# Fitting a nanobody to a bacterial nucleotidyl transferase domain

A leucine on one of the target's helices sits among the nanobody's aromatic side chains, marking a site where a greasy patch adjoins a strand and several acidic loop residues. The target is a bacterial polymerase nucleotidyl transferase domain-containing protein, possibly just one domain of it, and the binder is a 115-residue nanobody (VHH).

Target sequence: MNIDDIINFIKNNKKILKEQYGVVKIGIFGSFVKNNIKDDSDIDIVIEMDKESKTLHNFLELKRYLEKNLQREVDLGIESNLKQAVKKEIKSEIIYAY

Starting nanobody: QVQLQESGGGLVQPGGSLRLSCAASGSDFSRYYMGWYRQPPGKQREWVATIFEYGNTFYADSVKGRFAISRDNAKNTVYLQMNDLKPEDTAVYYCNAYSGKGESWGQGTQVTVSS

The predicted pose of the binder on its target:
């Protein structure tokens, strides 16, 4: 699995991501963007969600949905709710799947 | 497997504050999402707060605005700052770590809020 596979999955499932989970923006960063993929590398995903969708239950359901479909652990973050230092660190490497 | 040890519990008066710590060892701490749960006397264990790998946080309604969860990946530690404590917050507080590979719990630390 490479970054193109992840991008294609996201593009093919944007309706579900929006309608069931309130996802309005989604991007990939970390090892899959840097092409430094190990057998046990997590997929690093950053999203933006509708305010009404920002609950623990919905966040965990989305994390599980992504992990099931991508067959890998997913480290998930909501960009707007990250600390400034974290947001700054990842902003330059995010590839958004529009 | 990650191993967890809580500390910082004690007896405090209503309106007081405590800071709980949970030290993790044994595994890559940064790959876990972490939580605090509590078990009041005679009740079931209940969720308090969760912090995810990149620092996103969620809180039970009963503690929103009073409690703050944080993590320090360099020290492999998660914290729960508890302010404006009430008698209802009396419980054994447990630290929890979760990943796709499983779940780990600490042994718990007692918090008692009483005048």
């Amino acid at each position: 699995m490479n970054i193109d596979d992840i991008i294609n999955f996201i593009k093919n499932n944007k309706k579900i991501l929006k309608e069931q989970y309130g996802v309005v923006k989604i991007g990939i960063f970390g090892s899959f963007v840097k092409n430094n993929i190990k057998d046990d590398s997590d997929i690093d995903i950053v999203i933006e969600m509708d305010k009404e969708s920002k609950t623990l239950h919905n966040f965990l359901e989305l994390k599980r949905y992504l992990e099931k479909n991508l067959q890998r652990e997913v480290d998930l973050g909501i960009e707007s709710n990250l600390k400034q230092a974290v947001k700054k660190e990842i902003k330059s490497e995010i590839i958004y799947a529009y | 497997q990650v191993q967890l040890q809580e500390s910082g519990g004690g007896l405090v008066q209503p309106g007081g504050s405590l800071r709980l710590s949970c030290a993790a060892s044994g595994s890559d701490f940064s790959r876990y999402y972490m939580g605090w749960y509590r078990q009041p006397p005679g009740k079931q264990r209940e969720w308090v707060a969760t912090i995810f790998e990149y620092g996103n946080t969620f809180y039970a309604d009963s503690v929103k605005g009073r409690f703050a969860i944080s993590r320090d990946n360099a020290k492999n530690t998660v914290y729960l700052q508890m302010n404006d404590l009430k008698p209802e917050d009396t419980a054994v507080y447990y630290c929890n770590a979760y990943s796709g590979k499983g779940e780990s719990w600490g042994q718990g630390t007692q918090v008692t809020v009483s005048s």

The structures here are computed, and every effect on binding is a prediction drawn from them, not a measurement. Numbering runs sequentially along each chain and follows no antibody scheme. Each candidate mutates the working design, the best nanobody so far, and is compared with it.

## 1. Phe58Arg

Binder Phe58, in CDR2, rests against target Thr55, Leu56 and Phe59. Can arginine take its place?

Predicted affinity falls sharply, and the model finds no reliable binding position. A flexible, charged side chain is probably a poor substitute for a ring on this mostly nonpolar surface.

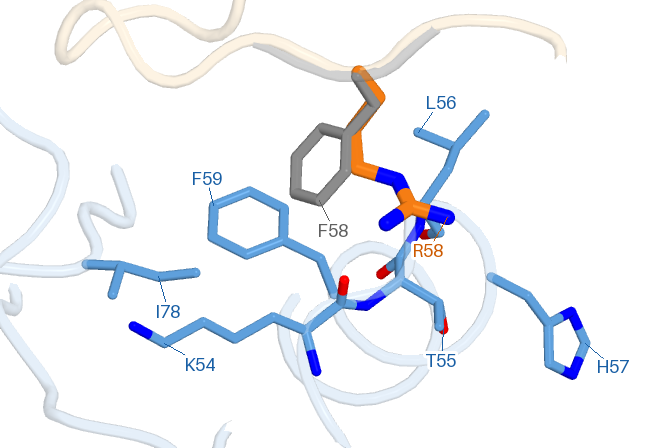
Phe58Arg is laid onto the earlier pose near target Thr55, Leu56 and Phe59, with the old side chain gray, the new one orange and target residues blue. Only one of the repeated predictions is pictured each time, with dashes for its possible hydrogen bonds; some don't hold up in repeat predictions, and the text doesn't count them.

## 2. Arg31Met + Phe58Val

In CDR1, binder Arg31 forms salt bridges with target Asp40 and Asp42 and a hydrogen bond to the Asp40 backbone. Binder Phe58 covers the patch around target Leu56. What happens with methionine and valine here?

The calculation strongly disfavors the pair and leaves its placement uncertain. Methionine cannot form salt bridges and valine covers less surface than a ring, so either mutation could be responsible.

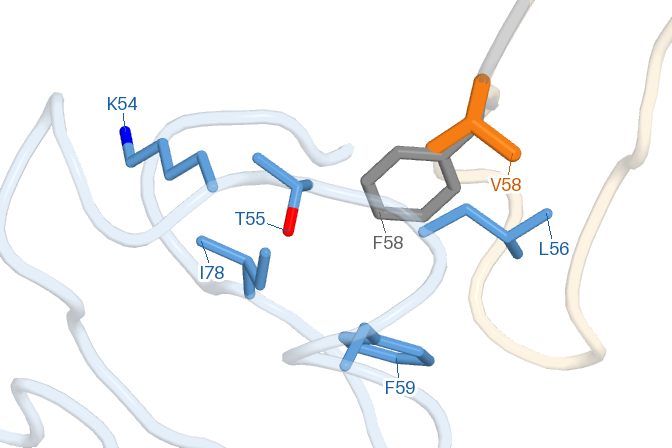
Phe58Val is overlaid on the earlier pose beside target Thr55, Leu56 and Phe59.

## 3. Glu53Leu

Binder Glu53, in CDR2, makes a salt bridge with target Lys63 but also lies against the like-charged target Asp75. How does an uncharged leucine compare?

Predicted binding is greatly reduced, with no trustworthy arrangement of the complex. Leucine removes any repulsion, but it likely costs more to lose the salt bridge and put hydrocarbon between charged groups.

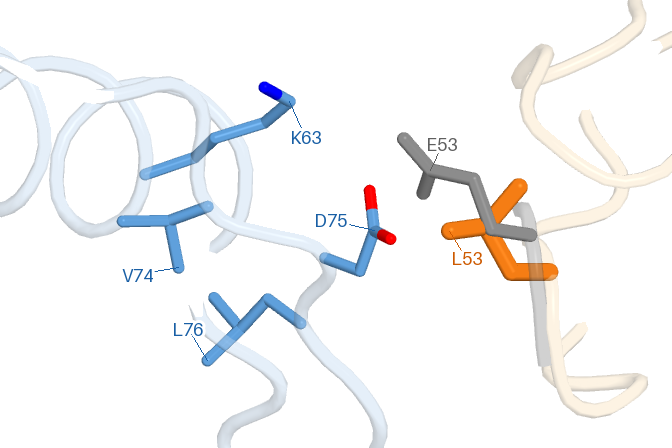
Glu53Leu is shown with target Lys63 and Asp75.

## 4. Ser99Arg

Binder Ser99, in CDR3, only grazes Glu73 on a target loop. What does arginine do here?

Predicted affinity rises substantially, and this candidate becomes the working design. Arg99 lies against target Glu73 and forms a salt bridge with it. Its length and positive charge appear to engage an acid that serine leaves almost unused.

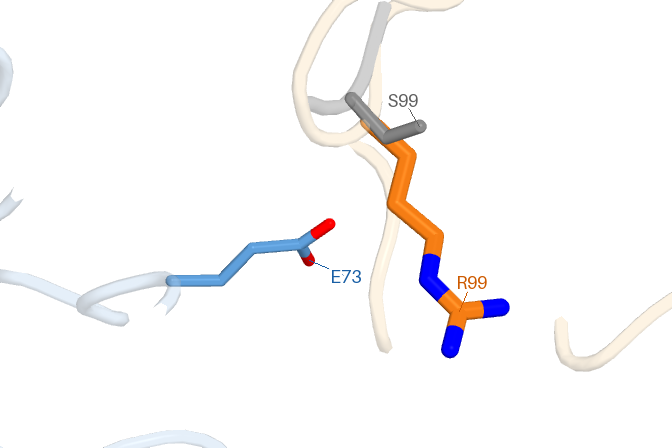
Ser99Arg is shown with target Glu73.

## 5. Glu53Asp

Binder Glu53 pairs with target Lys63 while touching target Asp75. Can a shorter acid do the same job?

This mutation is heavily disfavored by the calculation, which cannot place the nanobody with confidence. Aspartate is one carbon shorter and may fall short of the lysine while still holding negative charge near Asp75.

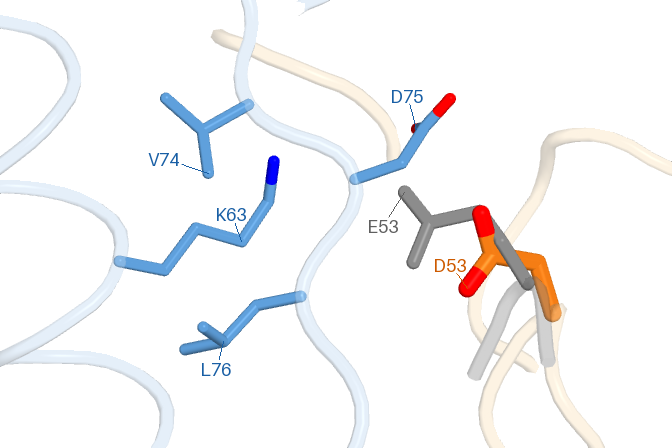
Glu53Asp appears alongside target Lys63 and Asp75.

## 6. Phe52Ser + Tyr54Ala

In CDR2, binder Phe52 contacts target Leu56, Phe59 and Leu60. Binder Tyr54 leans on target Phe29 and Asp75 and hydrogen-bonds to target Asp44. How do two small residues fare in their place?

Predicted affinity drops steeply, and no convincing complex emerges. Removing both rings probably strips away much of the loop's packing surface, though their separate shares are unknown.

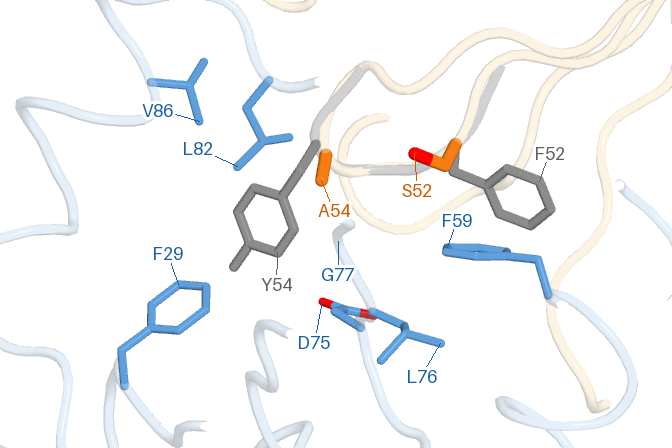
Phe52Ser + Tyr54Ala is laid onto the earlier pose near target Phe29, Phe59 and Asp75.

## 7. Tyr33Pro

Binder Tyr33, in CDR1, lies against Leu60 and Lys63 on the target helix. What is the effect of proline?

Predicted binding is much reduced, and the docking is unreliable. Proline lacks tyrosine's reach and also constrains the backbone, so the cause could be lost packing, a distorted loop or both.

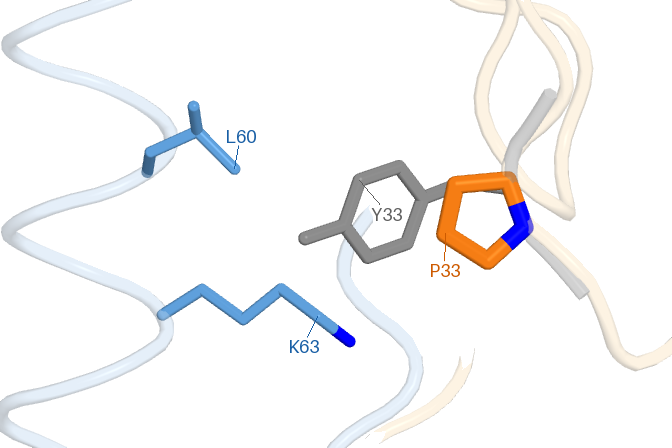
Tyr33Pro is shown beside target Leu60 and Lys63.

## 8. Thr50Ile + Asn56Asp

In CDR2, binder Thr50 touches target Leu56. Binder Asn56 sits against target Gly77 and Ile78 and hydrogen-bonds to the Ile78 backbone. What follows when they become isoleucine and aspartate?

The calculation favors the pair, and both mutations enter the working design. Ile50 keeps the contact with target Leu56. Binder Asp56 retains the backbone bond, packs against target Phe59 and Ile78, and adds a hydrogen bond to target Asn81. Binder Phe52 now also reaches target Lys63. A greasier partner for the leucine and the added hydrogen bond are both plausible contributors, but neither mutation can take the credit alone.

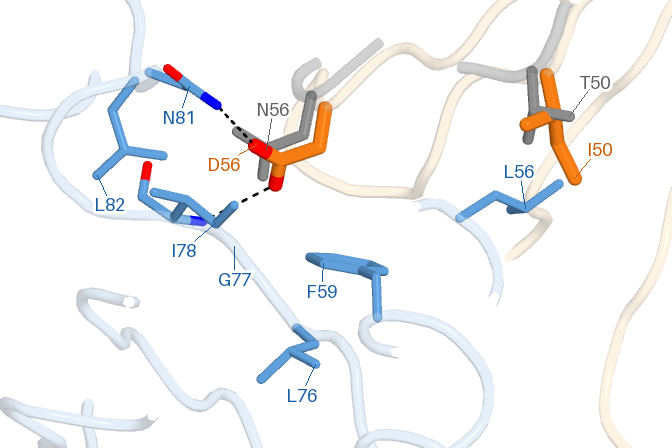
Thr50Ile + Asn56Asp is shown with target Leu56, Phe59, Ile78 and Asn81.

## 9. Tyr54Leu

Binder Tyr54 now touches target Phe29, Asp44 and Asp75, with a hydrogen bond to Asp44. How does leucine compare with the ring?

Predicted binding is improved, and Leu54 is carried forward. It gives up Asp44, keeps Phe29 and Asp75, and adds contacts with Leu76 and Gly77 on the target strand. Binder Arg31 also regains a salt bridge with target Asp40, which had lapsed in the working design. A closer fit to the strand seems to outweigh the lost hydrogen bond.

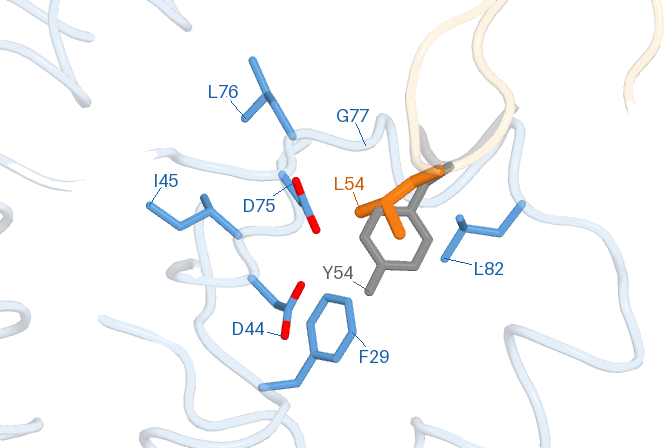
Tyr54Leu is shown among target Phe29, Asp44, Asp75, Leu76 and Gly77.

## 10. Arg99Phe

Binder Arg99 holds a salt bridge with target Glu73. Can an aromatic ring serve here?

Predicted affinity falls, so arginine stays. Phe99 makes no lasting contact with the target, suggesting that bulk without charge offers this acid little.

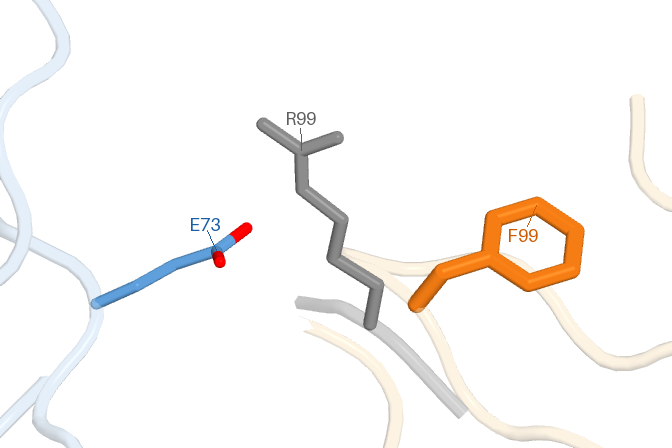
Arg99Phe appears next to target Glu73.

## 11. Glu53Ser

Binder Glu53 still lies between its salt-bridge partner, target Lys63, and target Asp75. What does a small, neutral, polar residue do?

Predicted binding is reduced, and glutamate remains. Ser53 hydrogen-bonds to Asp75 but loses the link to Lys63. Binder Arg99 gains a salt bridge with target Asp42, while binder Arg31 loses its bridge to target Asp40. Together with the leucine and aspartate results, this suggests that the position needs both negative charge and enough length to reach the lysine.

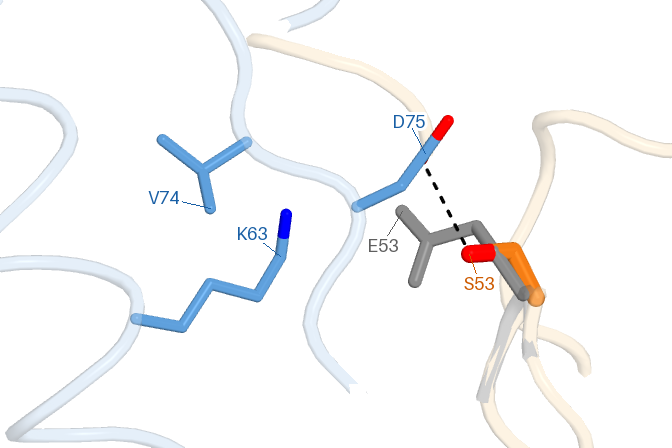
Glu53Ser is shown with target Lys63 and Asp75.

## 12. Arg99Gln

Binder Arg99 pairs its charge with target Glu73. How does glutamine, polar but neutral, compare?

The calculation disfavors it, and the working design stands. Gln99 only brushes Glu73, much as the original serine did. The ability to hydrogen-bond apparently does not replace arginine's charge and reach.

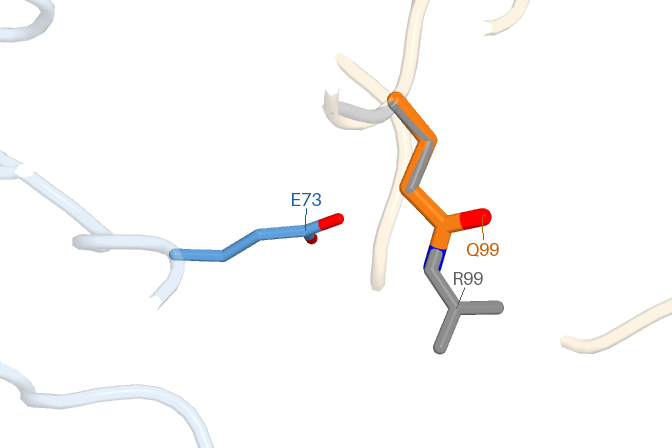
Arg99Gln is drawn beside target Glu73.

## 13. Phe58Val + Gly100Ala

Binder Phe58 spans target Thr55, Leu56 and Phe59, while binder Gly100, in CDR3, now makes only slight contact with target Glu73. What comes of shrinking one and enlarging the other?

Predicted affinity falls by a wide margin, and neither mutation is kept. Ala100 packs against Glu73, but Val58 retains only a faint contact with target Leu56. Other CDR2 contacts shift too: binder Phe52 loses target Lys63, binder Leu54 loses target Gly77, and binder Asp56 trades target Phe59 for Leu82. The missing ring is a likely cause, although an effect of alanine cannot be excluded.

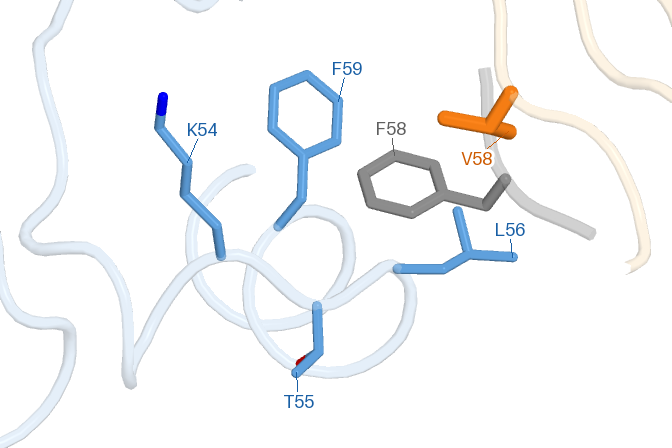
Phe58Val is shown facing target Thr55, Leu56 and Phe59.

## 14. Ile50Asp

Binder Ile50 rests against target Leu56. What happens when it becomes aspartate?

The calculation strongly disfavors this candidate and gives it no dependable binding position. Threonine and isoleucine both fit here, so the likely problem is a charge pulled out of water and pressed against a leucine.

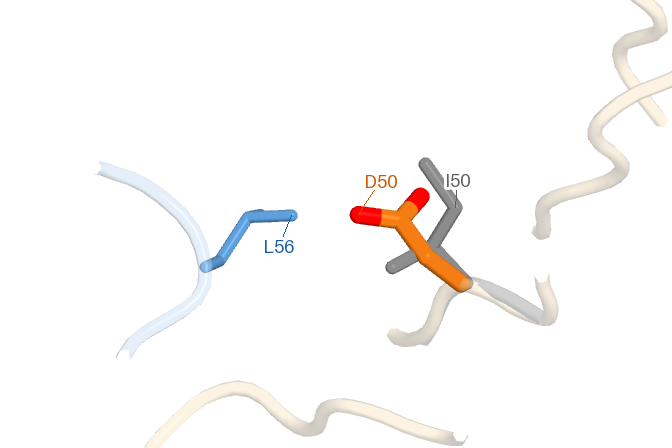
Ile50Asp is overlaid on the earlier pose next to target Leu56.

## 15. Asp56Ser

Binder Asp56 contacts target Phe59 and Ile78 and hydrogen-bonds to target Asn81 and the Ile78 backbone. How does serine fare?

Predicted binding is reduced, so aspartate is retained. Ser56 keeps the Phe59 contact and the backbone bond but loses the Asn81 bond and the packing against Ile78. It seems too short to serve both the strand and the neighboring helix.

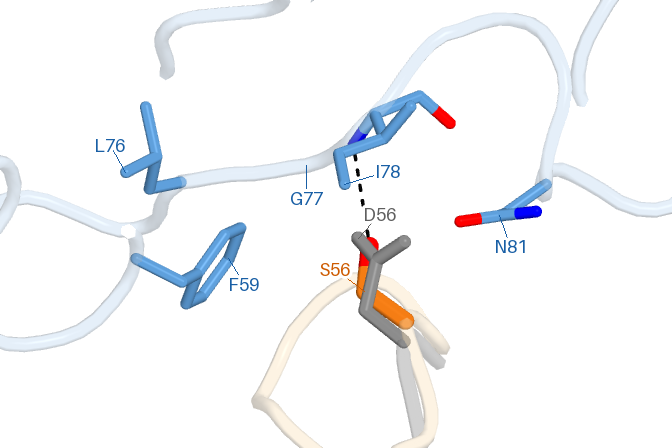
Asp56Ser is shown with target Phe59, Ile78 and Asn81.

## 16. Phe58Arg

Binder Phe58 still covers target Thr55, Leu56 and Phe59, but several of its CDR2 neighbors have changed since candidate 1. What does arginine do in this setting?

Again predicted affinity falls sharply, and phenylalanine stays. Arg58 touches only target Leu56. Binder Arg99 adds packing against target Glu73, but binder Ile50, Phe52 and Asp56 lose contact with target Leu56, Lys63 and Phe59, respectively. The ring appears to help seat the surrounding loop as well as making contacts of its own.

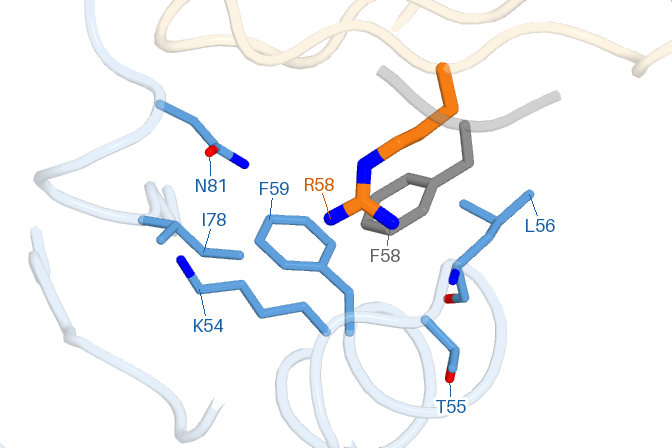
Phe58Arg is shown near target Thr55, Leu56 and Phe59.

## 17. Arg99Val

Binder Arg99 reaches target Glu73 through its salt bridge. What is the effect of a compact valine?

Predicted affinity falls, leaving arginine in place. Val99 has no persistent contact with the target. Like serine, phenylalanine and glutamine, it lacks the positive charge that this position seems to reward.

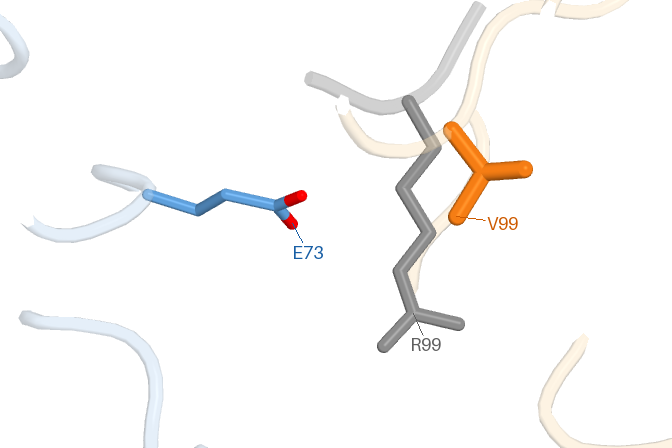
Arg99Val appears with target Glu73.

## The resulting design

The best design overall carries Thr50Ile + Tyr54Leu + Asn56Asp + Ser99Arg. Its predicted binding is greatly improved over the start, and its interface is modeled with confidence.

Final nanobody: QVQLQESGGGLVQPGGSLRLSCAASGSDFSRYYMGWYRQPPGKQREWVAIIFELGDTFYADSVKGRFAISRDNAKNTVYLQMNDLKPEDTAVYYCNAYRGKGESWGQGTQVTVSS

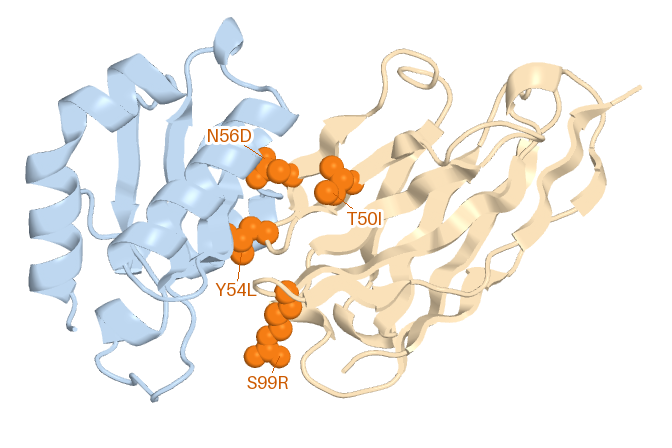
The whole final complex is shown with the target pale blue, the binder pale orange and the side chains that differ from the start as orange spheres.

## What this target wants from a binder

The predictions favor a nonpolar cover over target Leu56, Phe59 and Leu60, supplied by binder Tyr33, Trp47, Ile50, Phe52 and Phe58. The case for a ring is clearest at binder position 58. Framework residue Trp47 is never varied, and Phe52 changes only as part of a pair.

Along the target strand, the calculation prefers leucine to tyrosine at binder position 54. It also prefers aspartate to serine at binder position 56, where the side chain can link target Ile78 and Asn81.

Around the edge, the predictions favor long, charged side chains: binder Glu53 for target Lys63 and binder Arg99 for target Glu73. Binder Arg31 similarly pairs with target Asp40 and Asp42, though its contribution is not isolated.

On these predictions, avoid charge at binder positions 50 and 58, proline at 33, a shorter or neutral residue at 53, a neutral residue at 99, and shrinking 52 and 54 together.